# Single swaps in a nanobody designed against GSK3B-interacting protein

Target, GSK3B-interacting protein: METDYNPMELSNMSGFEESSELNGFEGTEVKDMRLEAEAVVNDVLFAVKNMFVSKSLRCADDVAYINVETKERNRYCLELTEAGLRVVGHAFDQVEEHVQMPYHETVYSLLDTLSPAYREAFGNALLQRLEALKRDGQS

Starting nanobody, numbered sequentially along the chain: QVQLQESGGGLVQPGGSLRLSCAASGSFRIAILRGWYRQPPGKQREWVATITLGGVTLYADSVKGRFAISRDNAKNTVYLQMNDLKPEDTAVYYCNAELFASESWGQGTQVTVSS

This is the structural model for those sequences.
């Protein structure tokens, strides 16, 4: 029973960035960023205190906004576009004009930079899943 | 609504090789695990191999050393290279994509290892 990983290594995977393109839905060429944003929220909600797609910031077909409160109780407003996700504000529904944060290709990479508690929750969840697979693969 | 499509299955003699492919459409880039499972005749579906978002690979004991999982992110495709095939590897092979809150499955591709 070979294992090439440990909890710290798995937590660090949350910061890994992949070269890729967002391809979230049906075979249309146009992506709906609101649907992508809802999928992003659903996927990582377990690892944050609160997270939801903004209802007050103006949406367009190519942009959506996500509010997140980390387990450390820090609040952010994130912008989601085809370029990825970035922090645009430090309160819910806030866009700060003078903030120039880099885009991240995945929500995992972004939250890893913002929240040690997220990083730990991500790593623990991934470890539990991988250990379950290893148990299923014995015999 | 992520769709996964397997290909590459077929009939092969014991000791032979096959390469399965699993092409994805939709939100593939956010999957944390991509993997292969198989269902032998008359048996339950069983896990075969997994590759994580960060590239770590894991294998069931029965295939370790003979099978290799890999991926090509530009093509949204995961592969399973199967070497030294044995009659007990005969099964329908399914690919799978997991996020923390959801998962998707392909329709399956038949692999038959027989003389």
């Amino acid at each position: 029973m070979e294992t090439d990983y440990n909890p710290m290594e798995l937590s660090n995977m949350s910061g890994f960035e992949e070269s890729s393109e967002l391809n979230g839905f049906e075979g249309t060429e146009v992506k709906d960023m609101r649907l992508e944003a809802e999928a992003v929220v659903n996927d990582v909600l377990f690892a944050v205190k609160n997270m939801f797609v903004s209802k007050s910031l103006r949406c367009a077909d190519d942009v959506a906004y996500i509010n997140v409160e980390t387990k450390e109780r820090n609040r952010y407003c994130l912008e989601l576009t085809e370029a990825g996700l970035r922090v645009v504000g430090h309160a819910f529904d806030q866009v700060e004009e003078h903030v120039q944060m880099p885009y991240h290709e995945t929500v995992y990479s972004l939250l890893d930079t913002l929240s040690p508690a997220y990083r730990e929750a991500f790593g623990n969840a991934l470890l539990q899943r991988l250990e379950a697979l290893k148990r299923d693969g014995q015999s | 609504q992520v769709q996964l499509q397997e290909s590459g299955g077929g009939l092969v003699q014991p000791g032979g090789s096959l390469r399965l492919s699993c092409a994805a459409s939709g939100s593939f880039r956010i999957a944390i695990l991509r993997g292969w499972y198989r269902q032998p005749p008359g048996k339950q579906r069983e896990w075969v191999a997994t590759i994580t978002l960060g590239g770590v690979t894991l294998y069931a004991d029965s295939v370790k050393g003979r099978f290799a999982i890999s991926r090509d992110n530009a093509k949204n495709t995961v592969y399973l290279q199967m070497n030294d095939l044995k009659p007990e590897d005969t099964a329908v092979y399914y690919c799978n994509a997991e996020l923390f809150a959801s998962e998707s499955w392909g329709q399956g591709t038949q692999v038959t290892v027989s003389s």

All structures and binding effects here are computed rather than measured, and reflect how a prediction model judges the interface.

## The three CDRs near target Y108 and L22

In trial 1, the F100N variant shows reduced predicted binding to the target. In CDR3 of the starting design, which serves as the baseline, F100 lies against target D43, F46, F122 and A125. Asparagine still touches F46 and hydrogen-bonds to the backbone of D43, but it no longer reaches F122 or A125. The pose shifts, and binder I30 loses its backbone hydrogen bond to target Y108. A small polar side chain probably cannot fill this largely hydrophobic site.

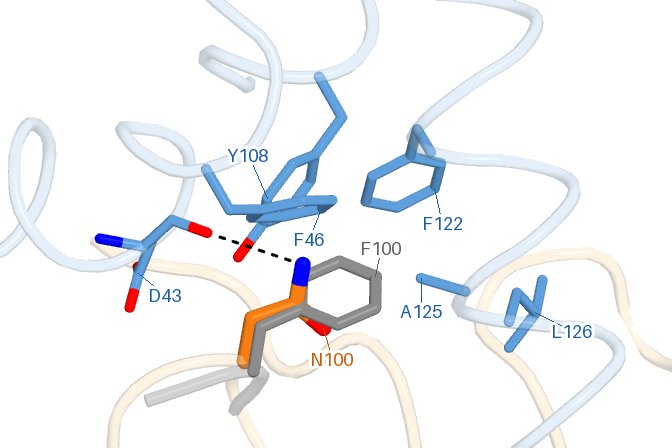
F100N with target D43, F46, Y108, F122, A125 and L126, showing the old side chain in gray, the new one in orange and target residues in blue. These views use one predicted model apiece and draw its polar contacts as dashes; the description keeps to bonds found in a majority of the models.

Carrying G26Y in trial 2, the binder is expected to attach about as firmly as the baseline. This CDR1 glycine only grazes target G24 and F25, whereas tyrosine rests on target L22, and binder I30 gains contact with target Y108. The added contacts bring no clear benefit, and the swap is not kept.

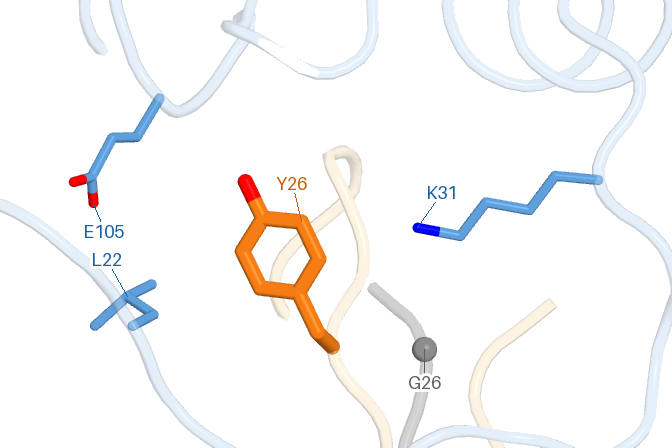
G26Y with target L22, K31 and E105, the old binder overlaid on the new pose.

For I32R in trial 3, the computed effect on complex formation is negligible. I32 in CDR1 touches target Y108 and F122. Arginine keeps Y108 but trades F122 for target R129, bringing like charges together. In the shifted pose, binder F100 gains target Y108, while binder V56 and L58 lose target M13 and Y5, respectively. The contacts do not explain why this is tolerated, and the baseline retains isoleucine.

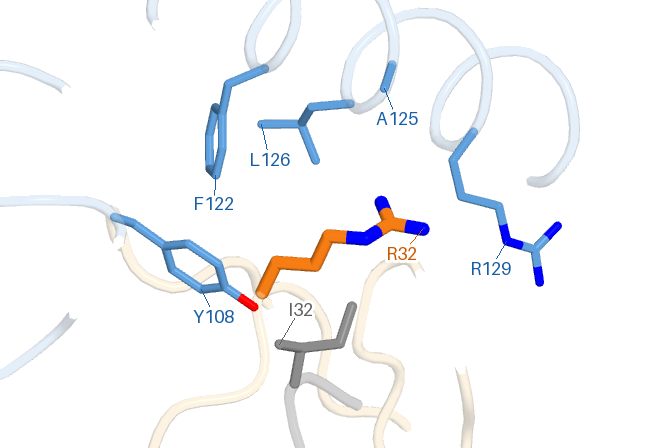
I32R with target Y108, F122, A125, L126 and R129.

The L53P variant of trial 4 shows weaker modelled binding. L53 in CDR2 leans on target Y108, but proline makes no lasting contact with the target. The binder moves, again separating its V56 from target M13 and its L58 from target Y5. Proline may be too short to reach the tyrosine ring, and its constrained backbone may also reshape the loop.

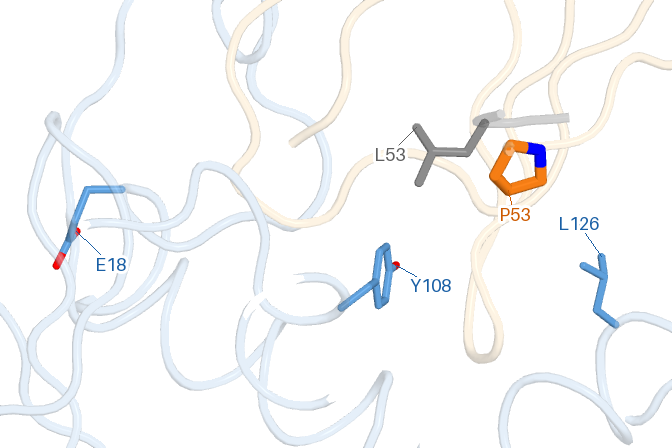
L53P with target E18, Y108 and L126.

## The target helix around L130 and the start of CDR1

With L33K in trial 5, the binder is predicted to attach far less firmly. L33 in CDR1 sits against L126, R129 and L130 on a target helix. The lysine variant cannot be placed on the target with confidence, so its contacts are unknown. A plausible cause is the cost of burying a positive charge between leucines and beside an arginine.

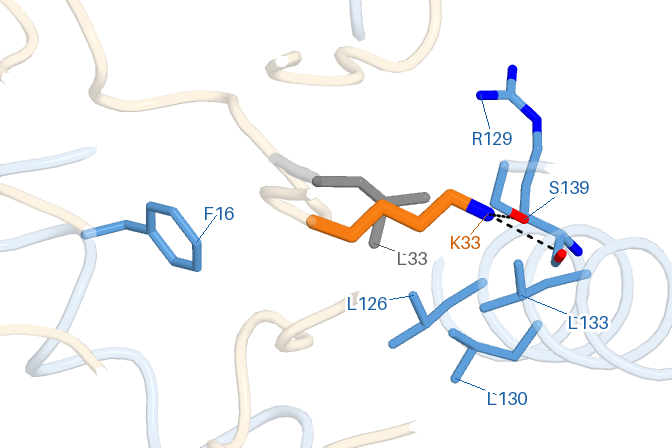
L33K with target F16, L126, R129, L130, L133 and S139.

G26R, in trial 6, makes little difference to predicted complex formation. Where glycine hardly meets the target, arginine touches target L22 and forms a salt bridge with target E26. Binder S25, I30 and N73 also pick up target F25, E21 and S20, respectively. As with tyrosine, extra contact in this region seems to count for little, and glycine stays.

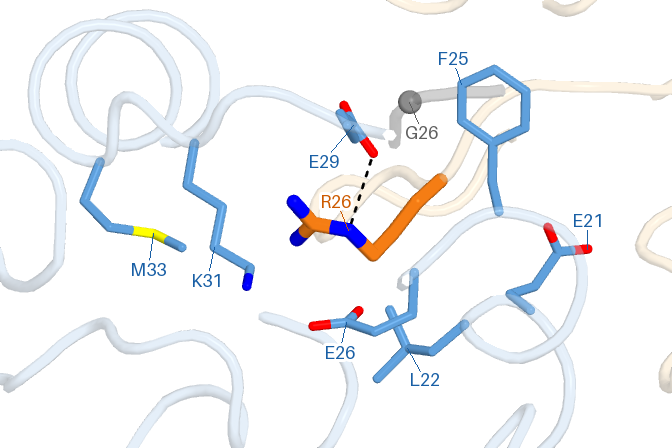
G26R with target E21, L22, F25, E26, E29, K31 and M33, the old binder overlaid on the new pose.

In trial 7, the L58K variant shows greatly reduced predicted binding. L58 in CDR2 contacts target Y5, L130 and K134, and with lysine there is no reliable model of the complex. Leucine suits the ring and hydrocarbon portions of these residues, whereas lysine would likely put a charge on that surface, close to the like charge of target K134.

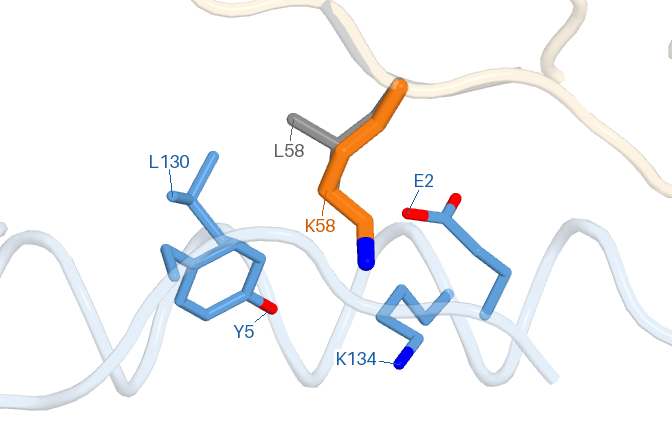
L58K with target E2, Y5, L130 and K134, the variant overlaid on the earlier design's pose.

## CDR2 and CDR3 at target Y108 and D43

Carrying A101L in trial 8, the binder is expected to attach less firmly. Both alanine and leucine at this CDR3 position touch target N42, so the larger side chain finds no new partner, and the pose shifts. Crowding is possible, although the contacts alone do not account for the loss.

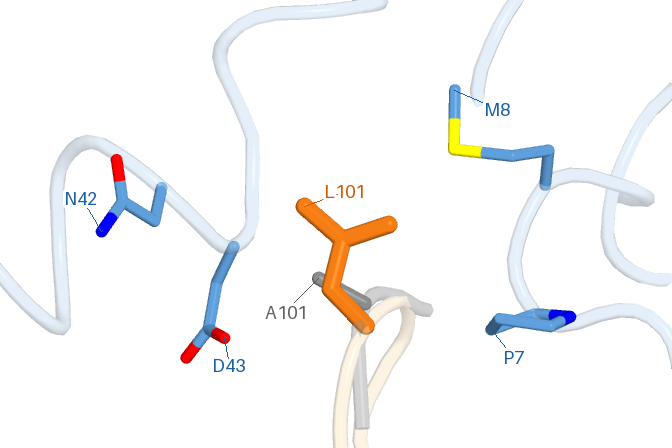
A101L with target P7, M8, N42 and D43.

For L53I in trial 9, the computed consequence for complex formation is a gain. Leucine touches only target Y108, while isoleucine keeps that contact and adds target M13 and F16. Binder F100 also comes into contact with target Y108. Taken with the proline result, this suggests that the site needs a hydrophobic side chain of sufficient reach, and that branching nearer the backbone fits it better. The L53I design becomes the baseline.

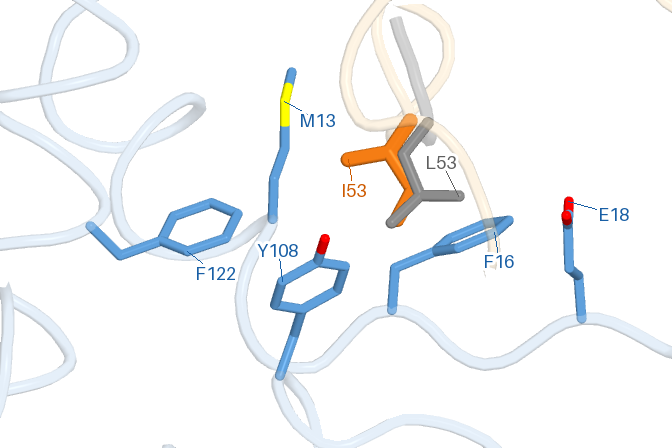
L53I with target M13, F16, E18, Y108 and F122.

The L99S variant of trial 10 shows improved predicted binding over this new baseline. L99 in CDR3 presses a nonpolar side chain against the acidic target D43. Serine instead hydrogen-bonds to D43, and its backbone bonds to target R129. As the pose shifts, binder R29 leaves a salt bridge with target E36 to touch target L85 and bond to the backbones of target E82 and E105. Binder I30 loses target T106, and binder I53 loses target F16. A small hydroxyl-bearing residue is probably a better neighbour for aspartate, though the wider rearrangement may contribute. The baseline is now L53I/L99S.

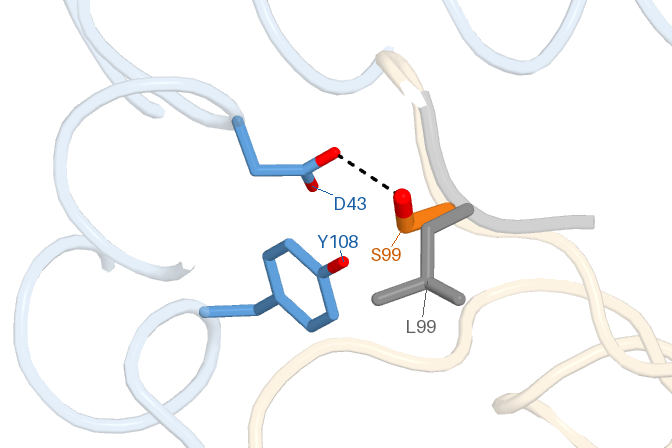
L99S with target D43 and Y108.

## The middle of CDR1

With R29Q in trial 11, the binder is predicted to attach with about equal firmness. R29 touches target L85 and hydrogen-bonds to the target backbone at E82, E105 and V107, the last through its own backbone. Glutamine holds no steady contact, and binder I30 loses its backbone bond to target Y108. Binder F28, however, settles against target E36, V40 and L80, which may offset these losses. The baseline keeps arginine.

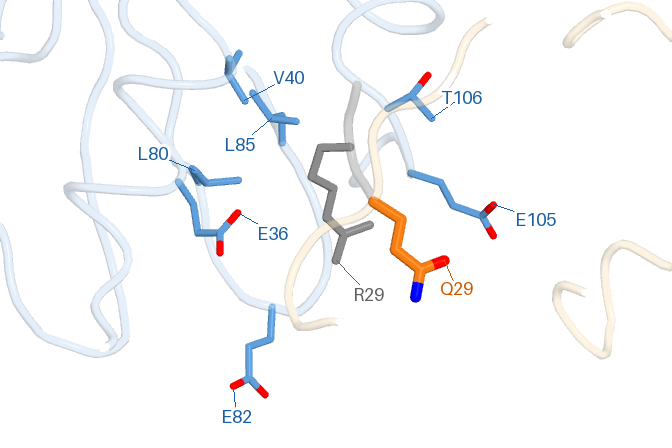
R29Q with target E36, V40, L80, E82, L85, E105 and T106.

L33H, in trial 12, brings a loss in modelled complex formation. In this baseline L33 only brushes target L126, R129 and L130, and histidine makes similarly faint contact with L130 and L133. Next to it, binder I32 moves from target F122 to L126. Such light contacts explain little, but the histidine and lysine results together suggest that this position favors a nonpolar side chain.

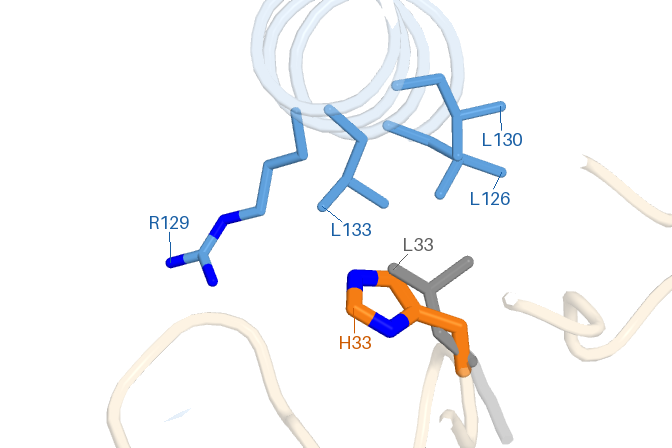
L33H with target L126, R129, L130 and L133.

In trial 13, the A31G variant shows stronger predicted binding. Alanine scarcely reaches target Y108, whereas glycine makes a backbone hydrogen bond to it, replacing the one from binder I30. The pose shifts, and binder R29 gains contact with target G84 and a salt bridge with target E105. Removing the methyl group may give the loop the room or flexibility to sit better against the target. The swap is carried forward, making the baseline A31G/L53I/L99S.

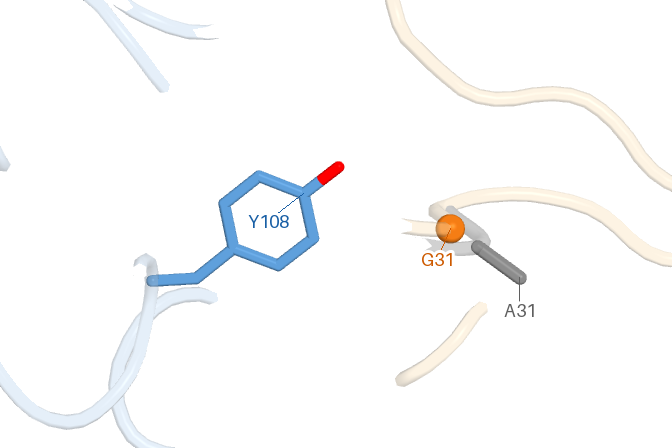
A31G with target Y108, the old binder overlaid on the new pose.

## The edge of CDR2, and CDR3 beside target N42 to F46

Carrying T57R in trial 14, the binder is expected to hold the target about as firmly as the baseline does. Neither threonine nor arginine at this CDR2 position makes a persistent target contact, which probably explains the tolerance. The salt bridge from binder R29 to target E105 disappears at no evident cost. The swap is not adopted.

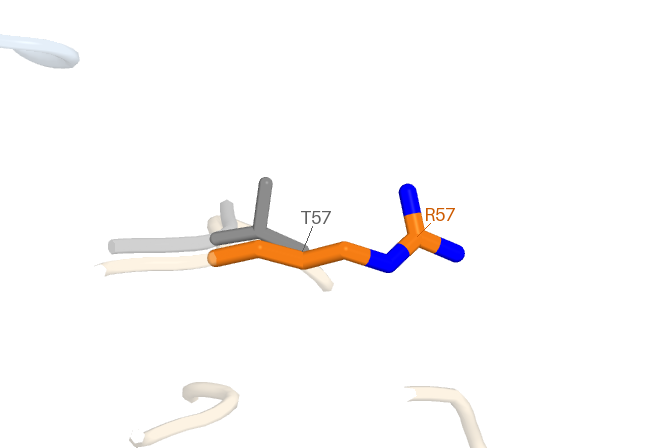
T57R, with no target residue close enough to be drawn.

For A101L, tested on the current baseline in trial 15, the computed consequence for complex formation is a large loss. A101 now touches target D43 and hydrogen-bonds to it through the backbone. Leucine preserves both interactions and adds target N42, but the pose shifts and binder R29 loses its salt bridge with target E105. That bridge is dispensable in trial 14, so it is an unlikely cause. More plausibly, leucine is too bulky here, and the penalty exceeds that in trial 8 because this position now sits against D43.

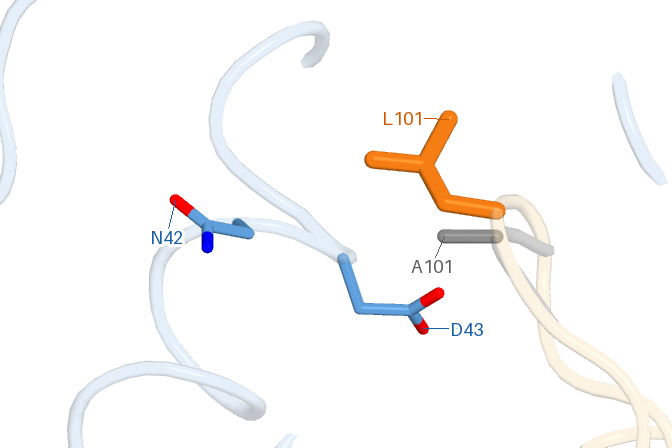
A101L with target N42 and D43.

The F100Y variant of trial 16 shows sharply reduced predicted binding. F100 nestles among target D43, F46, Y108, F122 and A125, with backbone hydrogen bonds to target D43 and R129. Tyrosine retains only the F46 contact and the bond to D43. In the altered pose, binder Y37 gains a hydrogen bond to target R129, but binder R29 comes away from target L80, G84 and L85. The site apparently lacks either the space or a polar partner for the added hydroxyl.

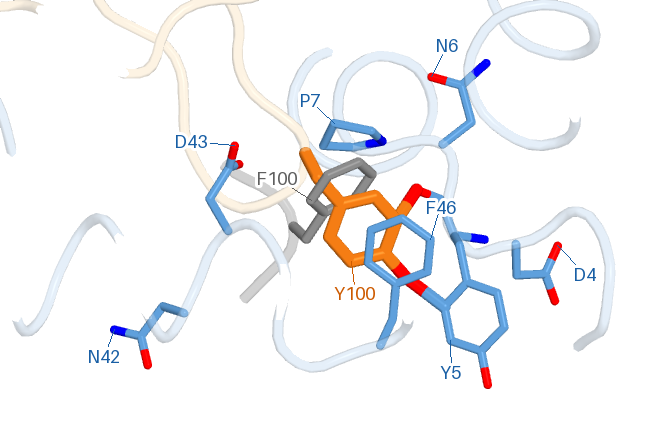
F100Y with target D4, Y5, N6, P7, N42, D43 and F46.

## The whole interface

The best design overall is A31G/L53I/L99S. It is predicted to bind far better than the starting nanobody, and its interface is modelled with confidence.

Final sequence: QVQLQESGGGLVQPGGSLRLSCAASGSFRIGILRGWYRQPPGKQREWVATITIGGVTLYADSVKGRFAISRDNAKNTVYLQMNDLKPEDTAVYYCNAESFASESWGQGTQVTVSS

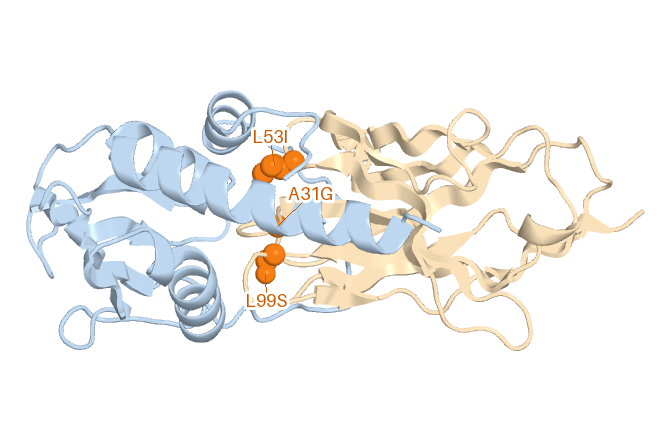
The final complex, with the target in pale blue, the binder in pale orange and the changes A31G/L53I/L99S as orange spheres.

Against this target, the predictions favor closely fitting hydrophobic side chains at a few binder positions. Phenylalanine at 100 fills the site lined by target F46, Y108, F122 and A125, and neither asparagine nor tyrosine can stand in for it. Leucines at 33 and 58 meet the target helix from L126 to K134. At 53, against target M13 and Y108, isoleucine is preferred to leucine, and leucine to proline.

Around these contacts, the predictions favor small residues that allow close hydrogen bonding: serine at 99 and alanine at 101 beside target D43, and glycine at 31 beside target Y108. Binder E98 pairs with target R129 in both the starting and final models, although no trial tests it. Binder positions 26, 29, 32 and 57 accept the swaps tried without a clear gain, so an added contact or salt bridge is not enough to signal improvement. The changes to avoid, on these predictions, are lysine at 33 or 58, histidine at 33, proline at 53, a bulky residue such as leucine at 101, and a polar group on the side chain at 100.